# Worked Steps in Designing a Nanobody Against a Phage Tail Assembly Chaperone

The target is phage tail assembly chaperone G from Bacillaceae, shown here as a sequence that may be one domain of the protein. Chaperones of this kind help phage tails assemble. The binder is a nanobody, a single antibody domain that reaches its target mainly through three loops, CDR1, CDR2 and CDR3.

Every structure and every binding effect described here is computed, not measured in a laboratory.

Target sequence: MKIVFKNVEQVDGEIKVNEKVFTIPHANAKHYRQLLKFDETIDYSNMGVEEHDELVGFVCDVFQNQFTIDEFYEGIPAHETVGTLINVFAFVRTGKTPEQLMADQEEEKEKNA

Starting binder sequence: QVQLVESGGGLVQPGGRLRLSCAASGFTDPGVLMQWYRQSPGTERELVAAILGKSDILDYGDSVKGRFTISRDNAKTTVYLEMNSLKPEDTATYYCSAWTFRDFYWGRGTQVTVSS

Folding the sequences together gives this model.
């Protein structure tokens, strides 16, 4: 699983984007257990700042604290925030990226055709 | 049970337009991230467009920016992809997907072919 931070910096009067890549080979059973608790305690359709911070803190834990909550919010484009959280959730549940999940389902549909 | 059904694909000339639809049923969570992906033979899947819930937070792939528009009819849980100024490189199978914090769903795809 990979997350890419796209930090915006001003260098010599110009706006530049610096990319930083973080990877994790898999999540642990403790992360899966924590997802089950979120499923029981969080209303995903009505999340405020506290809920977002809790989910971002969980992402930090999944990535072995290679980045902090503040570093996540500074590095992830605003419009990618919820999608990034959702992708990490899918990875913790299944051990697969979104691309792998889609590939697996197309393969299953062809076998059943 | 959640189902996604794409429609609106077809054969069109360069410079033409198409409107794809993704009819979603069985969703109970209004906070769904809806996306369009495309894939041509021999290539990896490419994100085309995304829309998050009612807030209309949108994202577009660089190759379609300014030409394609994603929108959502929340009353019918339908997502649209309006495709304008179509080019031969837009030829692909277009897939609709739905993402929640609990699960992931996708359709069978609809073929778009841009050719003279």
């Amino acid at each position: 699983m990979k997350i890419v931070f796209k930090n915006v910096e001003q260098v010599d009067g110009e706006i530049k984007v610096n990319e930083k890549v973080f990877t994790i080979p898999h999540a642990n059973a403790k992360h899966y257990r924590q997802l089950l608790k979120f499923d029981e305690t969080i209303d995903y359709s009505n999340m405020g700042v506290e809920e977002h911070d809790e989910l971002v803190g969980f992402v930090c834990d999944v990535f072995q604290n290679q980045f902090t909550i503040d570093e996540f919010y500074e590095g992830i484009p605003a419009h990618e925030t919820v999608g990034t959280l959702i992708n990490v959730f899918a990875f913790v549940r299944t051990g697969k990226t979104p691309e792998q999940l889609m590939a697996d389902q197309e393969e299953e549909k062809e076998k059943n055709a | 049970q959640v189902q996604l059904v794409e429609s609106g694909g077809g054969l069109v000339q360069p410079g033409g337009r198409l409107r794809l639809s993704c009819a979603a049923s069985g969703f109970t969570d209004p906070g769904v991230l809806m996306q369009w992906y495309r894939q041509s033979p021999g290539t990896e899947r490419e994100l085309v467009a995304a829309i998050l819930g009612k807030s209309d937070i949108l994202d577009y792939g660089d190759s379609v920016k300014g030409r394609f528009t994603i929108s959502r009819d929340n009353a019918k849980t339908t997502v649209y992809l309006e495709m304008n100024s179509l080019k031969p490189e837009d030829t692909a199978t277009y897939y609709c997907s739905a993402w929640t914090f609990r699960d992931f769903y996708w359709g069978r795809g609809t073929q778009v072919t841009v050719s003279s």

Residues are numbered sequentially along each chain as shown, not by an antibody numbering scheme.

The target's site is mostly helical. Val82, Leu85, Ile86, Phe89 and Ala90 give it a greasy center, joined by Leu55 and by Tyr44 and Met47 from a nearby loop. Charged residues lie around this center: Asp39, Arg93, Glu106 and Lys109. In the starting model, the binder's CDR3 covers much of the greasy surface, CDR1 and CDR2 reach Ser45, His79 and Val82, and framework residues meet Met102, Gln105, Glu106 and Lys109.

Each step edits the parent sequence, meaning the best design so far. A variant predicted to be better becomes the new parent sequence; otherwise the parent stays.

## Step 1: Leu58→Phe + Phe101→Ser

Problem: In the binder, Leu58 of CDR2 has no steady target contact. Phe101 of CDR3 packs against the target's Tyr44, Met47, Leu55, Val82, Leu85, Ile86 and Phe89, and its backbone hydrogen-bonds to Arg93. Would Leu58→Phe + Phe101→Ser likely compromise the hold of the binder on the target?

Solution: Yes, and the predicted loss is large. The model offers no reliable placement for the variant, so its new contacts cannot be read. Serine is small and polar, probably a poor filler for a greasy pocket, though the two edits are not separated. The parent sequence stays.

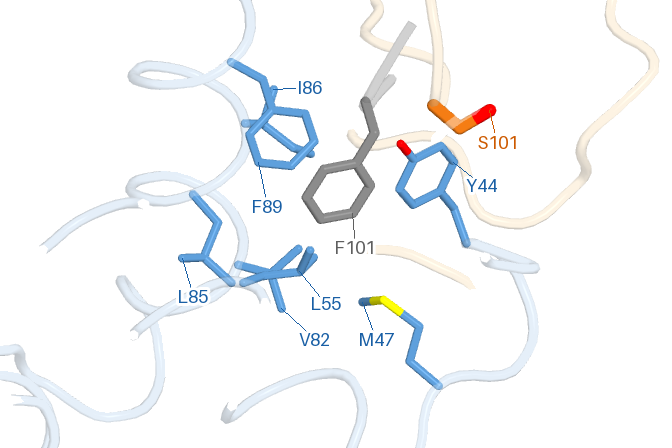
Binder edit Phe101→Ser laid onto the earlier design's pose, with the old side chain gray, the new one orange, and target residues including Tyr44, Leu55, Ile86 and Phe89 blue. Throughout, dashed lines are the polar contacts of just the one model drawn; the text goes by what most predictions agree on, which may be fewer bonds.

## Step 2: Asp29→Gly + Phe101→Val

Problem: Asp29 of the binder's CDR1 rests against the target's Ser45, and Phe101 still fills the greasy pocket described above. Does the Asp29→Gly + Phe101→Val variant lose predicted affinity for the target?

Solution: Yes, much affinity is predicted to be lost. Again no dependable pose emerges. Valine is greasy but smaller than phenylalanine and has no ring, so it probably fills the pocket less well; the contribution of Asp29→Gly remains unknown. The parent sequence stays.

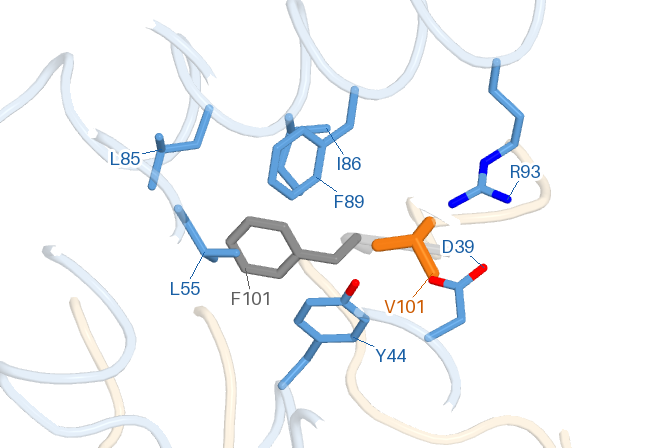
Binder edit Phe101→Val, shown with target residues including Tyr44, Leu55, Ile86, Phe89 and Arg93.

## Step 3: Leu52→Glu + Leu58→Thr

Problem: Both edits fall in the binder's CDR2. Leu52 packs against the target's Val82, while Leu58 makes no steady contact. I was wondering whether you might tell me if the Leu52→Glu + Leu58→Thr change makes this binder a weaker predicted binder of the target.

Solution: Not weaker; it is predicted to be stronger. Glu52 still packs against Val82, Thr58 makes a marginal contact with His79, and Phe101 gives up its contact with Val82. These contacts do not explain the gain, and the pair shares the credit. Both edits are carried forward in the new parent sequence.

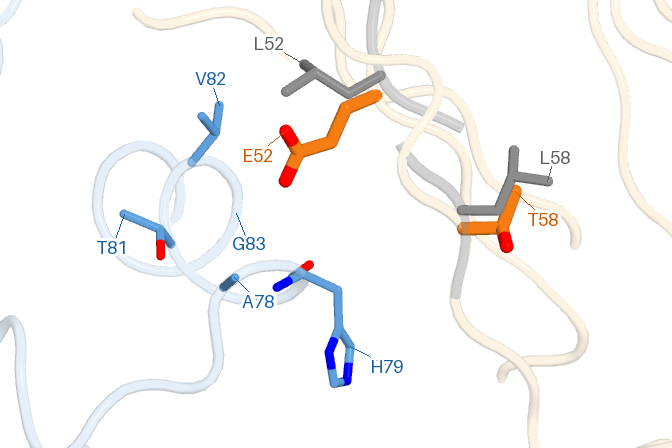
Binder edits Leu52→Glu and Leu58→Thr, shown with target residues Ala78, His79, Thr81, Val82 and Gly83.

## Step 4: Pro30→Ser + Glu52→Asp + Thr58→Leu

Problem: Pro30 in the binder's CDR1 packs on the target's Ser45. In CDR2, Glu52 packs on Val82 and Thr58 lightly meets His79. Is Pro30→Ser + Glu52→Asp + Thr58→Leu a predicted gain-of-affinity substitution?

Solution: No, it is predicted to reduce affinity. Ser30 gains a hydrogen bond to Ser45, but Asp52 keeps only a faint contact with Val82, and Leu58 has no steady contact. Aspartate is shorter than glutamate, which may explain the weaker contact at 52. The three edits cannot be ranked by blame, and the parent sequence stays.

## Step 5: Gly31→Ile + Arg102→Phe + Phe104→Gln

Problem: Gly31 of the binder's CDR1 has no steady contact. In CDR3, the side chain of Arg102 hydrogen-bonds to the backbone of the target's Asp39 and packs on Tyr44, while Phe104 packs on Leu101. Would Gly31→Ile + Arg102→Phe + Phe104→Gln likely compromise the hold of the binder on the target?

Solution: Unlikely; the hold is predicted to tighten. Phe102 packs on Asp39, Tyr44 and Arg93, while Ile31 and Gln104 make no steady contact. Elsewhere, Pro30 gains Tyr44, Val32 gains Val82 and Leu33 gains Ile86; Trp99 loses Pro98 and Leu101, and Phe101 loses Leu85. The aromatic ring at 102 may help by packing on Tyr44, but the credit belongs to the set. All three edits enter the new parent sequence.

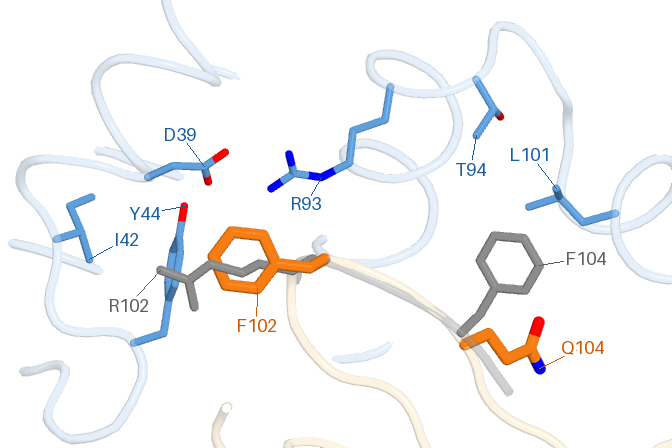
Binder edits Arg102→Phe and Phe104→Gln, shown with target residues including Asp39, Tyr44, Arg93 and Leu101.

## Step 6: Val32→Phe + Leu33→Ser + Thr58→Arg

Problem: In the binder's CDR1, Val32 packs on the target's Val82 and Leu33 on Ile86. Thr58 of CDR2 lightly touches His79. Does the Val32→Phe + Leu33→Ser + Thr58→Arg variant lose predicted affinity for the target?

Solution: Yes, with a large predicted loss. No trustworthy pose is available to show new contacts. Replacing greasy leucine with polar serine opposite Ile86 may contribute, but the edits are not isolated. The parent sequence stays.

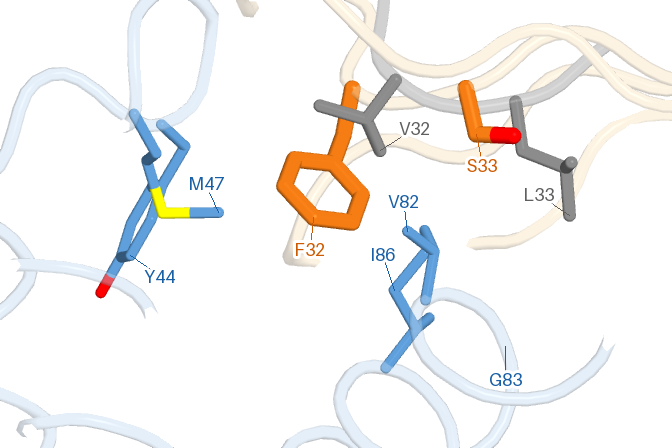
Binder edits Val32→Phe and Leu33→Ser, shown with target residues Tyr44, Met47, Val82, Gly83 and Ile86.

## Step 7: Leu33→Asn + Lys54→Thr + Phe102→Tyr

Problem: The binder's Leu33 packs on the target's Ile86. The Lys54 side chain, in CDR2, hydrogen-bonds to the backbone of Ser45, and Phe102 packs on Asp39, Tyr44 and Arg93. I was wondering whether you might tell me if the Leu33→Asn + Lys54→Thr + Phe102→Tyr change makes this binder a weaker predicted binder of the target.

Solution: Yes, a much weaker one by prediction. Asn33 only grazes Gly83 and Ile86, and Thr54 makes no steady contact, whereas Tyr102 keeps all three partners of Phe102. Polar asparagine probably suits greasy Ile86 less well than leucine, although the loss at 54 may matter too. The parent sequence stays.

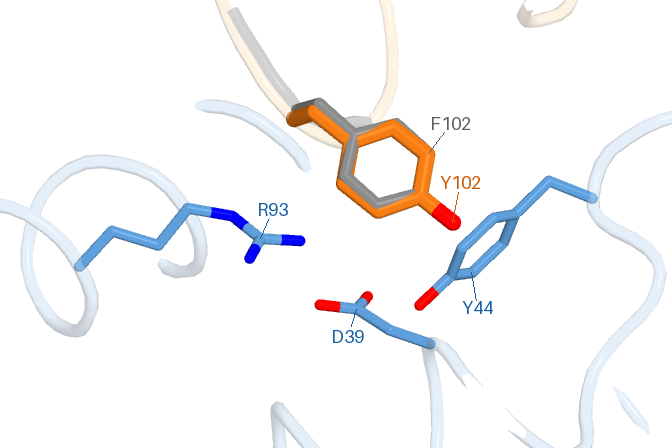
Binder edit Phe102→Tyr, shown with target residues Asp39, Tyr44 and Arg93.

## Step 8: Lys54→Pro + Asp59→Phe + Phe102→Arg

Problem: The binder's Lys54 hydrogen-bonds to the backbone of the target's Ser45. Asp59, also in CDR2, packs on His79, and Phe102 packs on Asp39, Tyr44 and Arg93. Is Lys54→Pro + Asp59→Phe + Phe102→Arg a predicted gain-of-affinity substitution?

Solution: No, affinity is predicted to fall. Pro54 makes no steady contact and Phe59 keeps His79. Arg102 gains a salt bridge to Asp39 and a hydrogen bond to its backbone, but loses Tyr44 and Arg93. Proline's side chain cannot replace lysine's hydrogen bond, a possible part of the loss, which remains shared among the edits. The parent sequence stays.

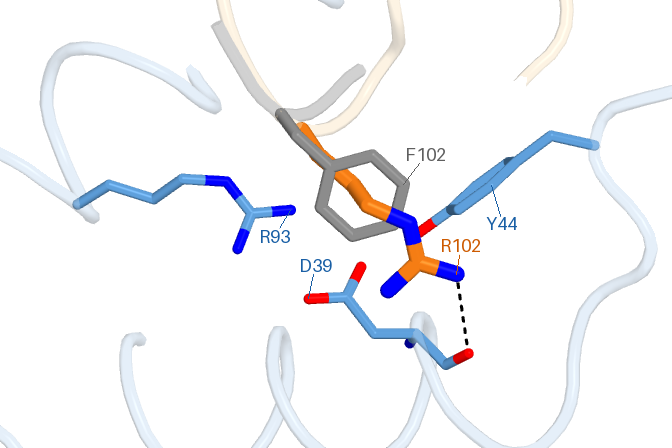
Binder edit Phe102→Arg, shown with target residues Asp39, Tyr44 and Arg93.

## Step 9: Pro30→Gly + Phe101→Ile + Phe102→Met

Problem: The binder's Pro30 packs on the target's Tyr44 and Ser45. Phe101 packs on Tyr44, Met47, Leu55, Ile86 and Phe89, with its backbone hydrogen-bonded to Arg93; Phe102 packs on Asp39, Tyr44 and Arg93. Would Pro30→Gly + Phe101→Ile + Phe102→Met likely compromise the hold of the binder on the target?

Solution: Yes, a severe loss is predicted, and the variant has no pose worth interpreting. Isoleucine and methionine are greasy but lack aromatic rings, which may be what CDR3 misses here. The effects of the three edits remain entangled. The parent sequence stays.

## Step 10: Leu33→Ile + Trp99→Leu + Phe102→Arg

Problem: The binder's Leu33 packs on the target's Ile86. Trp99 of CDR3 packs on Ile86 and Ala90, and Phe102 on Asp39, Tyr44 and Arg93. Does the Leu33→Ile + Trp99→Leu + Phe102→Arg variant lose predicted affinity for the target?

Solution: Yes, and heavily, according to the prediction. Ile33 only brushes Gly83, and Leu99 keeps Ile86 but loses Ala90. Arg102 regains the salt bridge and backbone hydrogen bond to Asp39 while packing on Tyr44; Val32 gains Ile86. Leucine is smaller than tryptophan and probably covers less greasy surface, but the edits were made together. The parent sequence stays.

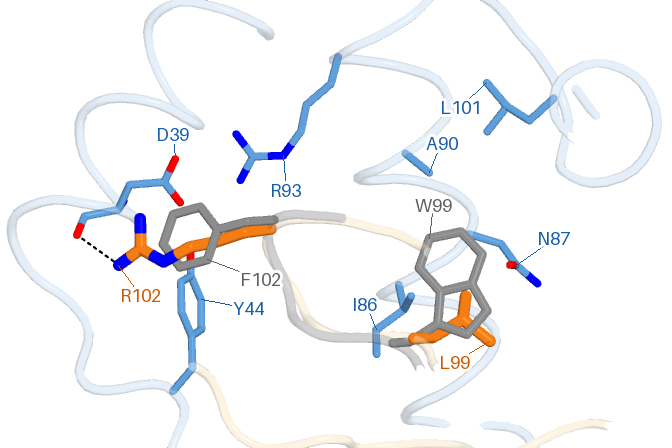
Binder edits Trp99→Leu and Phe102→Arg, shown with target residues including Asp39, Tyr44, Ile86, Ala90 and Arg93.

## Step 11: Val32→Pro + Thr100→Leu

Problem: The binder's Val32 packs on the target's Val82, and Thr100 of CDR3 has a marginal contact with Ile86. I was wondering whether you might tell me if the Val32→Pro + Thr100→Leu change makes this binder a weaker predicted binder of the target.

Solution: Yes, far weaker by prediction. The model settles on no reliable pose, so the contacts cannot explain the result. Proline may restrict the CDR1 backbone unfavorably, but Thr100→Leu could also be responsible. The parent sequence stays.

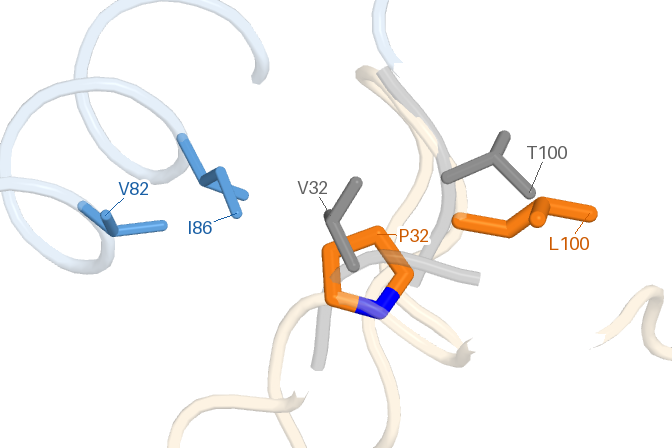
Binder edits Val32→Pro and Thr100→Leu, shown with target residues Val82 and Ile86.

## Step 12: Trp99→Phe + Phe102→Arg

Problem: The binder's Trp99 packs on the target's Ile86 and Ala90, and Phe102 on Asp39, Tyr44 and Arg93. Is Trp99→Phe + Phe102→Arg a predicted gain-of-affinity substitution?

Solution: No, affinity is predicted to be about unchanged. Phe99 keeps Ile86 but not Ala90. Arg102 packs on Asp39 and Arg93 and hydrogen-bonds to the Asp39 backbone, while Val32 gains Ile86. Polar contacts from arginine may offset lost aromatic packing, though only the pair was tested. With no improvement, the parent sequence stays.

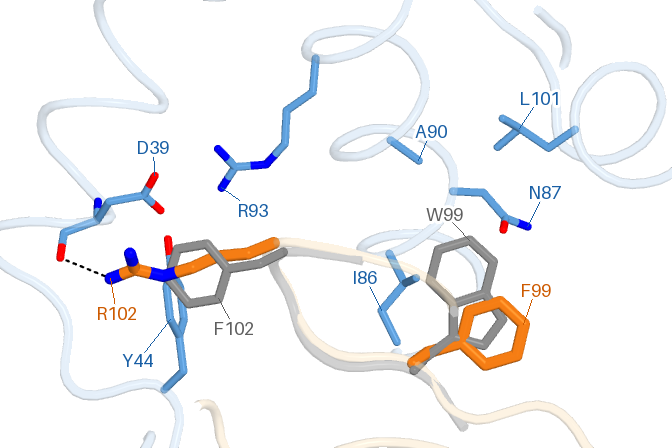
Binder edits Trp99→Phe and Phe102→Arg, shown with target residues including Asp39, Tyr44, Ile86, Ala90 and Arg93.

## Step 13: Leu33→Ile + Thr58→Leu + Phe102→Leu

Problem: The binder's Leu33 packs on the target's Ile86, Thr58 lightly touches His79, and Phe102 packs on Asp39, Tyr44 and Arg93. Would Leu33→Ile + Thr58→Leu + Phe102→Leu likely compromise the hold of the binder on the target?

Solution: Yes, the hold is predicted to weaken greatly. Ile33 packs on Val82 and Ile86, Leu58 keeps the faint His79 contact, and Val32 gains Ile86. Leu102, however, loses Tyr44 and barely meets Asp39 and Arg93. Leucine has no aromatic ring, a likely handicap at 102, but the other edits may also contribute. The parent sequence stays.

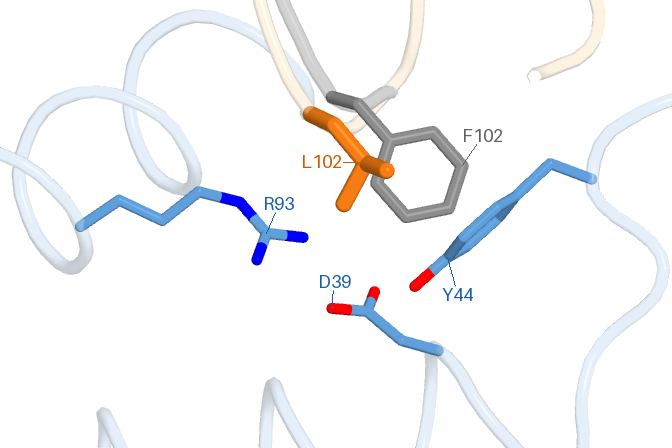
Binder edit Phe102→Leu, shown with target residues Asp39, Tyr44 and Arg93.

## Step 14: Leu33→Gly + Phe101→Pro

Problem: The binder's Leu33 packs on the target's Ile86. Phe101 packs on Tyr44, Met47, Leu55, Ile86 and Phe89, and its backbone hydrogen-bonds to Arg93. Does the Leu33→Gly + Phe101→Pro variant lose predicted affinity for the target?

Solution: Yes, a plain loss is predicted. The pose shifts: Gly33 makes no steady contact, and Pro101 keeps only Tyr44 and the backbone hydrogen bond. Leu47 gains His79, Glu52 hydrogen-bonds to His52 and Lys54 packs on Asn46, but Tyr37 and Arg45 lose Met102 and Ile57 loses His79. Both edits remove greasy bulk, probably leaving the pocket underfilled. The parent sequence stays.

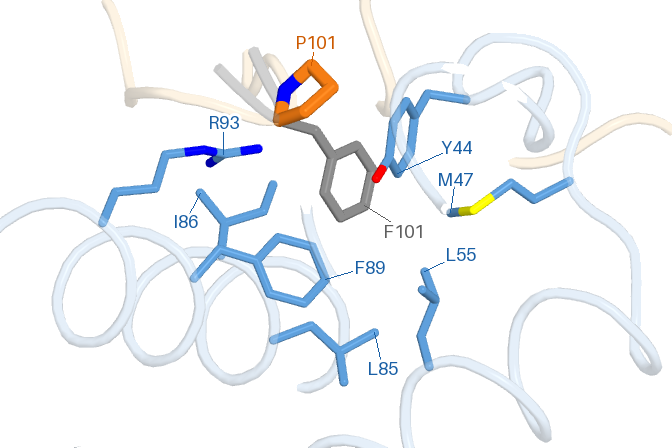
Binder edit Phe101→Pro, shown with target residues including Tyr44, Leu55, Ile86, Phe89 and Arg93.

## Step 15: Phe102→Pro

Problem: The binder's Phe102 packs on the target's Asp39, Tyr44 and Arg93, and it is the only residue edited. I was wondering whether you might tell me if the Phe102→Pro change makes this binder a weaker predicted binder of the target.

Solution: Yes, much weaker by prediction, and this time the loss belongs to one edit. No convincing pose is found. Proline is rigid and lacks an aromatic ring, so it probably cannot stand in for phenylalanine. The parent sequence stays.

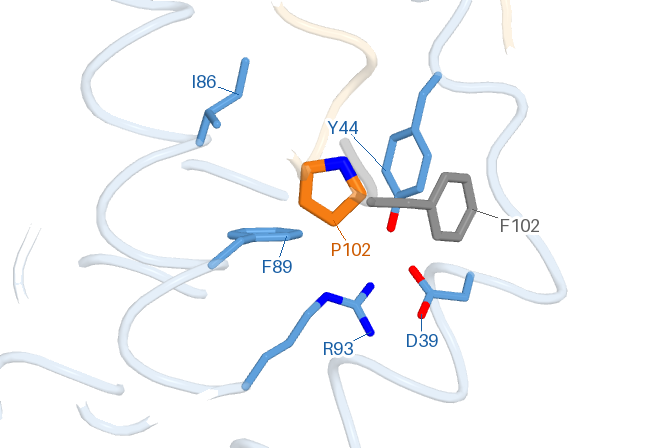
Binder edit Phe102→Pro, shown with target residues Asp39, Tyr44, Ile86, Phe89 and Arg93.

## Step 16: Val32→Pro + Glu52→Asn + Ile57→Tyr

Problem: The binder's Val32 and Glu52 both pack on the target's Val82, and Ile57 of CDR2 packs on His79. Is Val32→Pro + Glu52→Asn + Ile57→Tyr a predicted gain-of-affinity substitution?

Solution: No, it is predicted to reduce affinity greatly. The variant's position on the target is too uncertain to read contacts. Asparagine lacks glutamate's charge and is shorter, but whether that matters more than the other two edits cannot be told. The parent sequence stays.

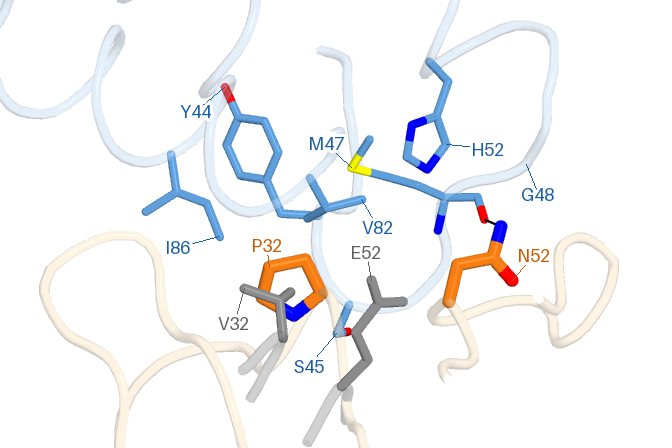
Binder edits Val32→Pro and Glu52→Asn, shown with target residues including Tyr44, Ser45, His52, Val82 and Ile86.

## Step 17: Pro30→Ala

Problem: The binder's Pro30, in CDR1, packs on the target's Tyr44 and Ser45. Would Pro30→Ala likely compromise the hold of the binder on the target?

Solution: Unlikely; the hold is predicted to tighten. Ala30 still packs on Ser45 but loses Tyr44, so the contacts do not account for the gain. Alanine is less rigid than proline, which may let CDR1 settle better. As a lone edit, it earns the credit and joins the new parent sequence.

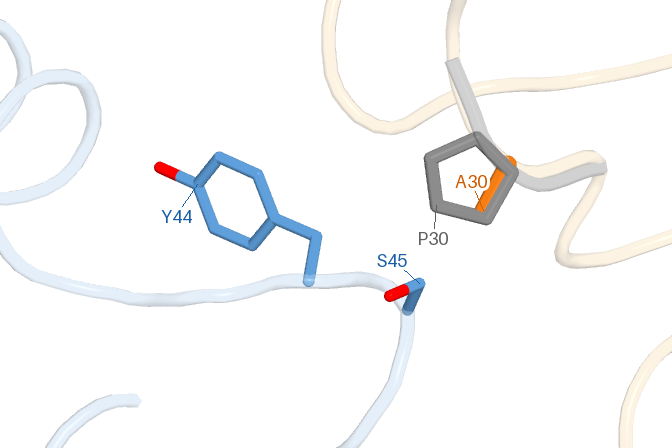
Binder edit Pro30→Ala, shown with target residues Tyr44 and Ser45.

## Step 18: Phe101→Arg

Problem: The binder's Phe101 packs on the target's Tyr44, Met47, Leu55, Ile86 and Phe89, and its backbone hydrogen-bonds to Arg93. Does the Phe101→Arg variant lose predicted affinity for the target?

Solution: Yes, a large share of affinity is predicted to be lost, and no secure pose remains. Arginine's positive charge is probably costly in such a greasy pocket. Here nothing else changed, so the loss belongs to this edit. The parent sequence stays.

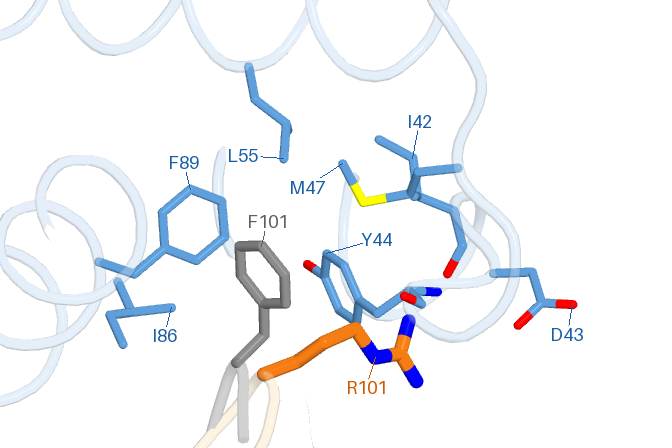
Binder edit Phe101→Arg laid onto the earlier design's pose, shown with target residues including Tyr44, Met47, Leu55, Ile86 and Phe89.

## Step 19: Glu52→Leu

Problem: The binder's Glu52 packs on the target's Val82. I was wondering whether you might tell me if the Glu52→Leu change makes this binder a weaker predicted binder of the target.

Solution: Yes, far weaker by prediction, with no dependable pose. Leucine should tolerate greasy Val82, so the known contacts do not explain the result. The starting design also carried Leu52, but in a different sequence background. The parent sequence stays.

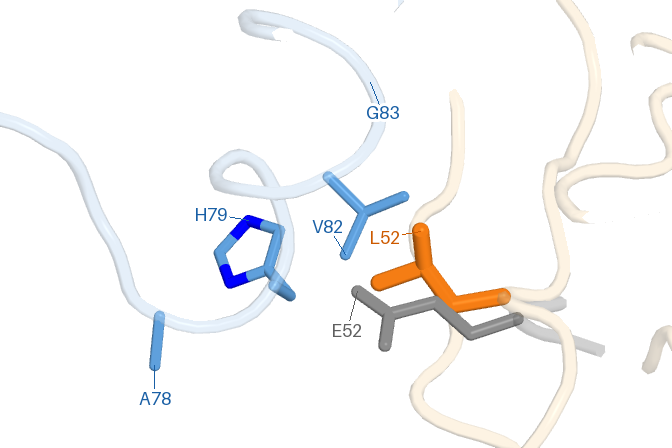
Binder edit Glu52→Leu, shown with target residues Ala78, His79, Val82 and Gly83.

## The Resulting Design

The best design is the parent sequence established in Step 17. It carries Pro30→Ala, Gly31→Ile, Leu52→Glu, Leu58→Thr, Arg102→Phe and Phe104→Gln, and is predicted to bind far better than the starting design.

Final binder sequence: QVQLVESGGGLVQPGGRLRLSCAASGFTDAIVLMQWYRQSPGTERELVAAIEGKSDITDYGDSVKGRFTISRDNAKTTVYLEMNSLKPEDTATYYCSAWTFFDQYWGRGTQVTVSS

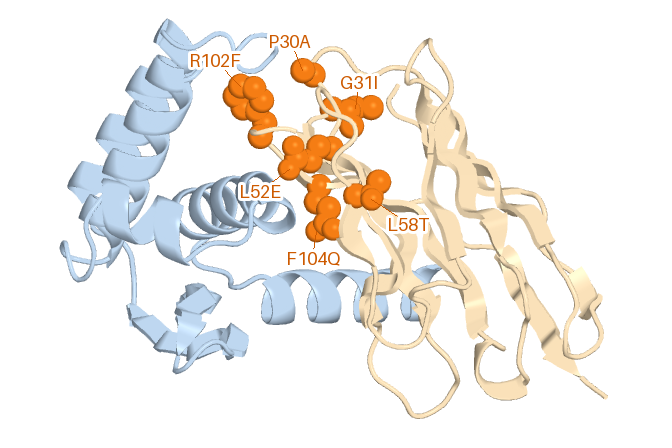
The whole final complex, with the target pale blue, the binder pale orange, and side chains that differ from the start shown as orange spheres.

## What This Target Wants from a Binder

The predictions favor a CDR3 built around phenylalanine at 101, set among the target's Tyr44, Met47, Leu55, Ile86 and Phe89. Serine, valine, isoleucine, proline and arginine all fare worse there, though only arginine was tested alone.

Position 102 favors an aromatic side chain against Tyr44 and Arg93. Arginine may be workable, since it held level alongside Trp99→Phe. Proline is best avoided, and leucine and methionine look doubtful. At 99, a large aromatic facing Ile86 seems sensible; leucine appeared only in a losing combination.

In CDR1, the predictions favor alanine over proline at 30. Greasy Val32 and Leu33 suit Val82 and Ile86, and every variant replacing either one lost, always with other edits present. In CDR2, glutamate at 52 is favored over leucine in the final background, for reasons the contacts leave open. Keeping Lys54, with its hydrogen bond to the Ser45 backbone, is prudent but not proven by an isolated edit.

At the edge, the final model has Gln39 and Arg45 meeting Glu106, a reasonable use of polar and positive groups near an acidic residue. Neither was tested by an edit. Asp59 packs on His79 but lies near the like-charged Glu80, a possible weak spot; its one replacement, phenylalanine, came in a losing combination. Above all, the predictions advise against putting charge or small polar groups into the greasy pocket at 101.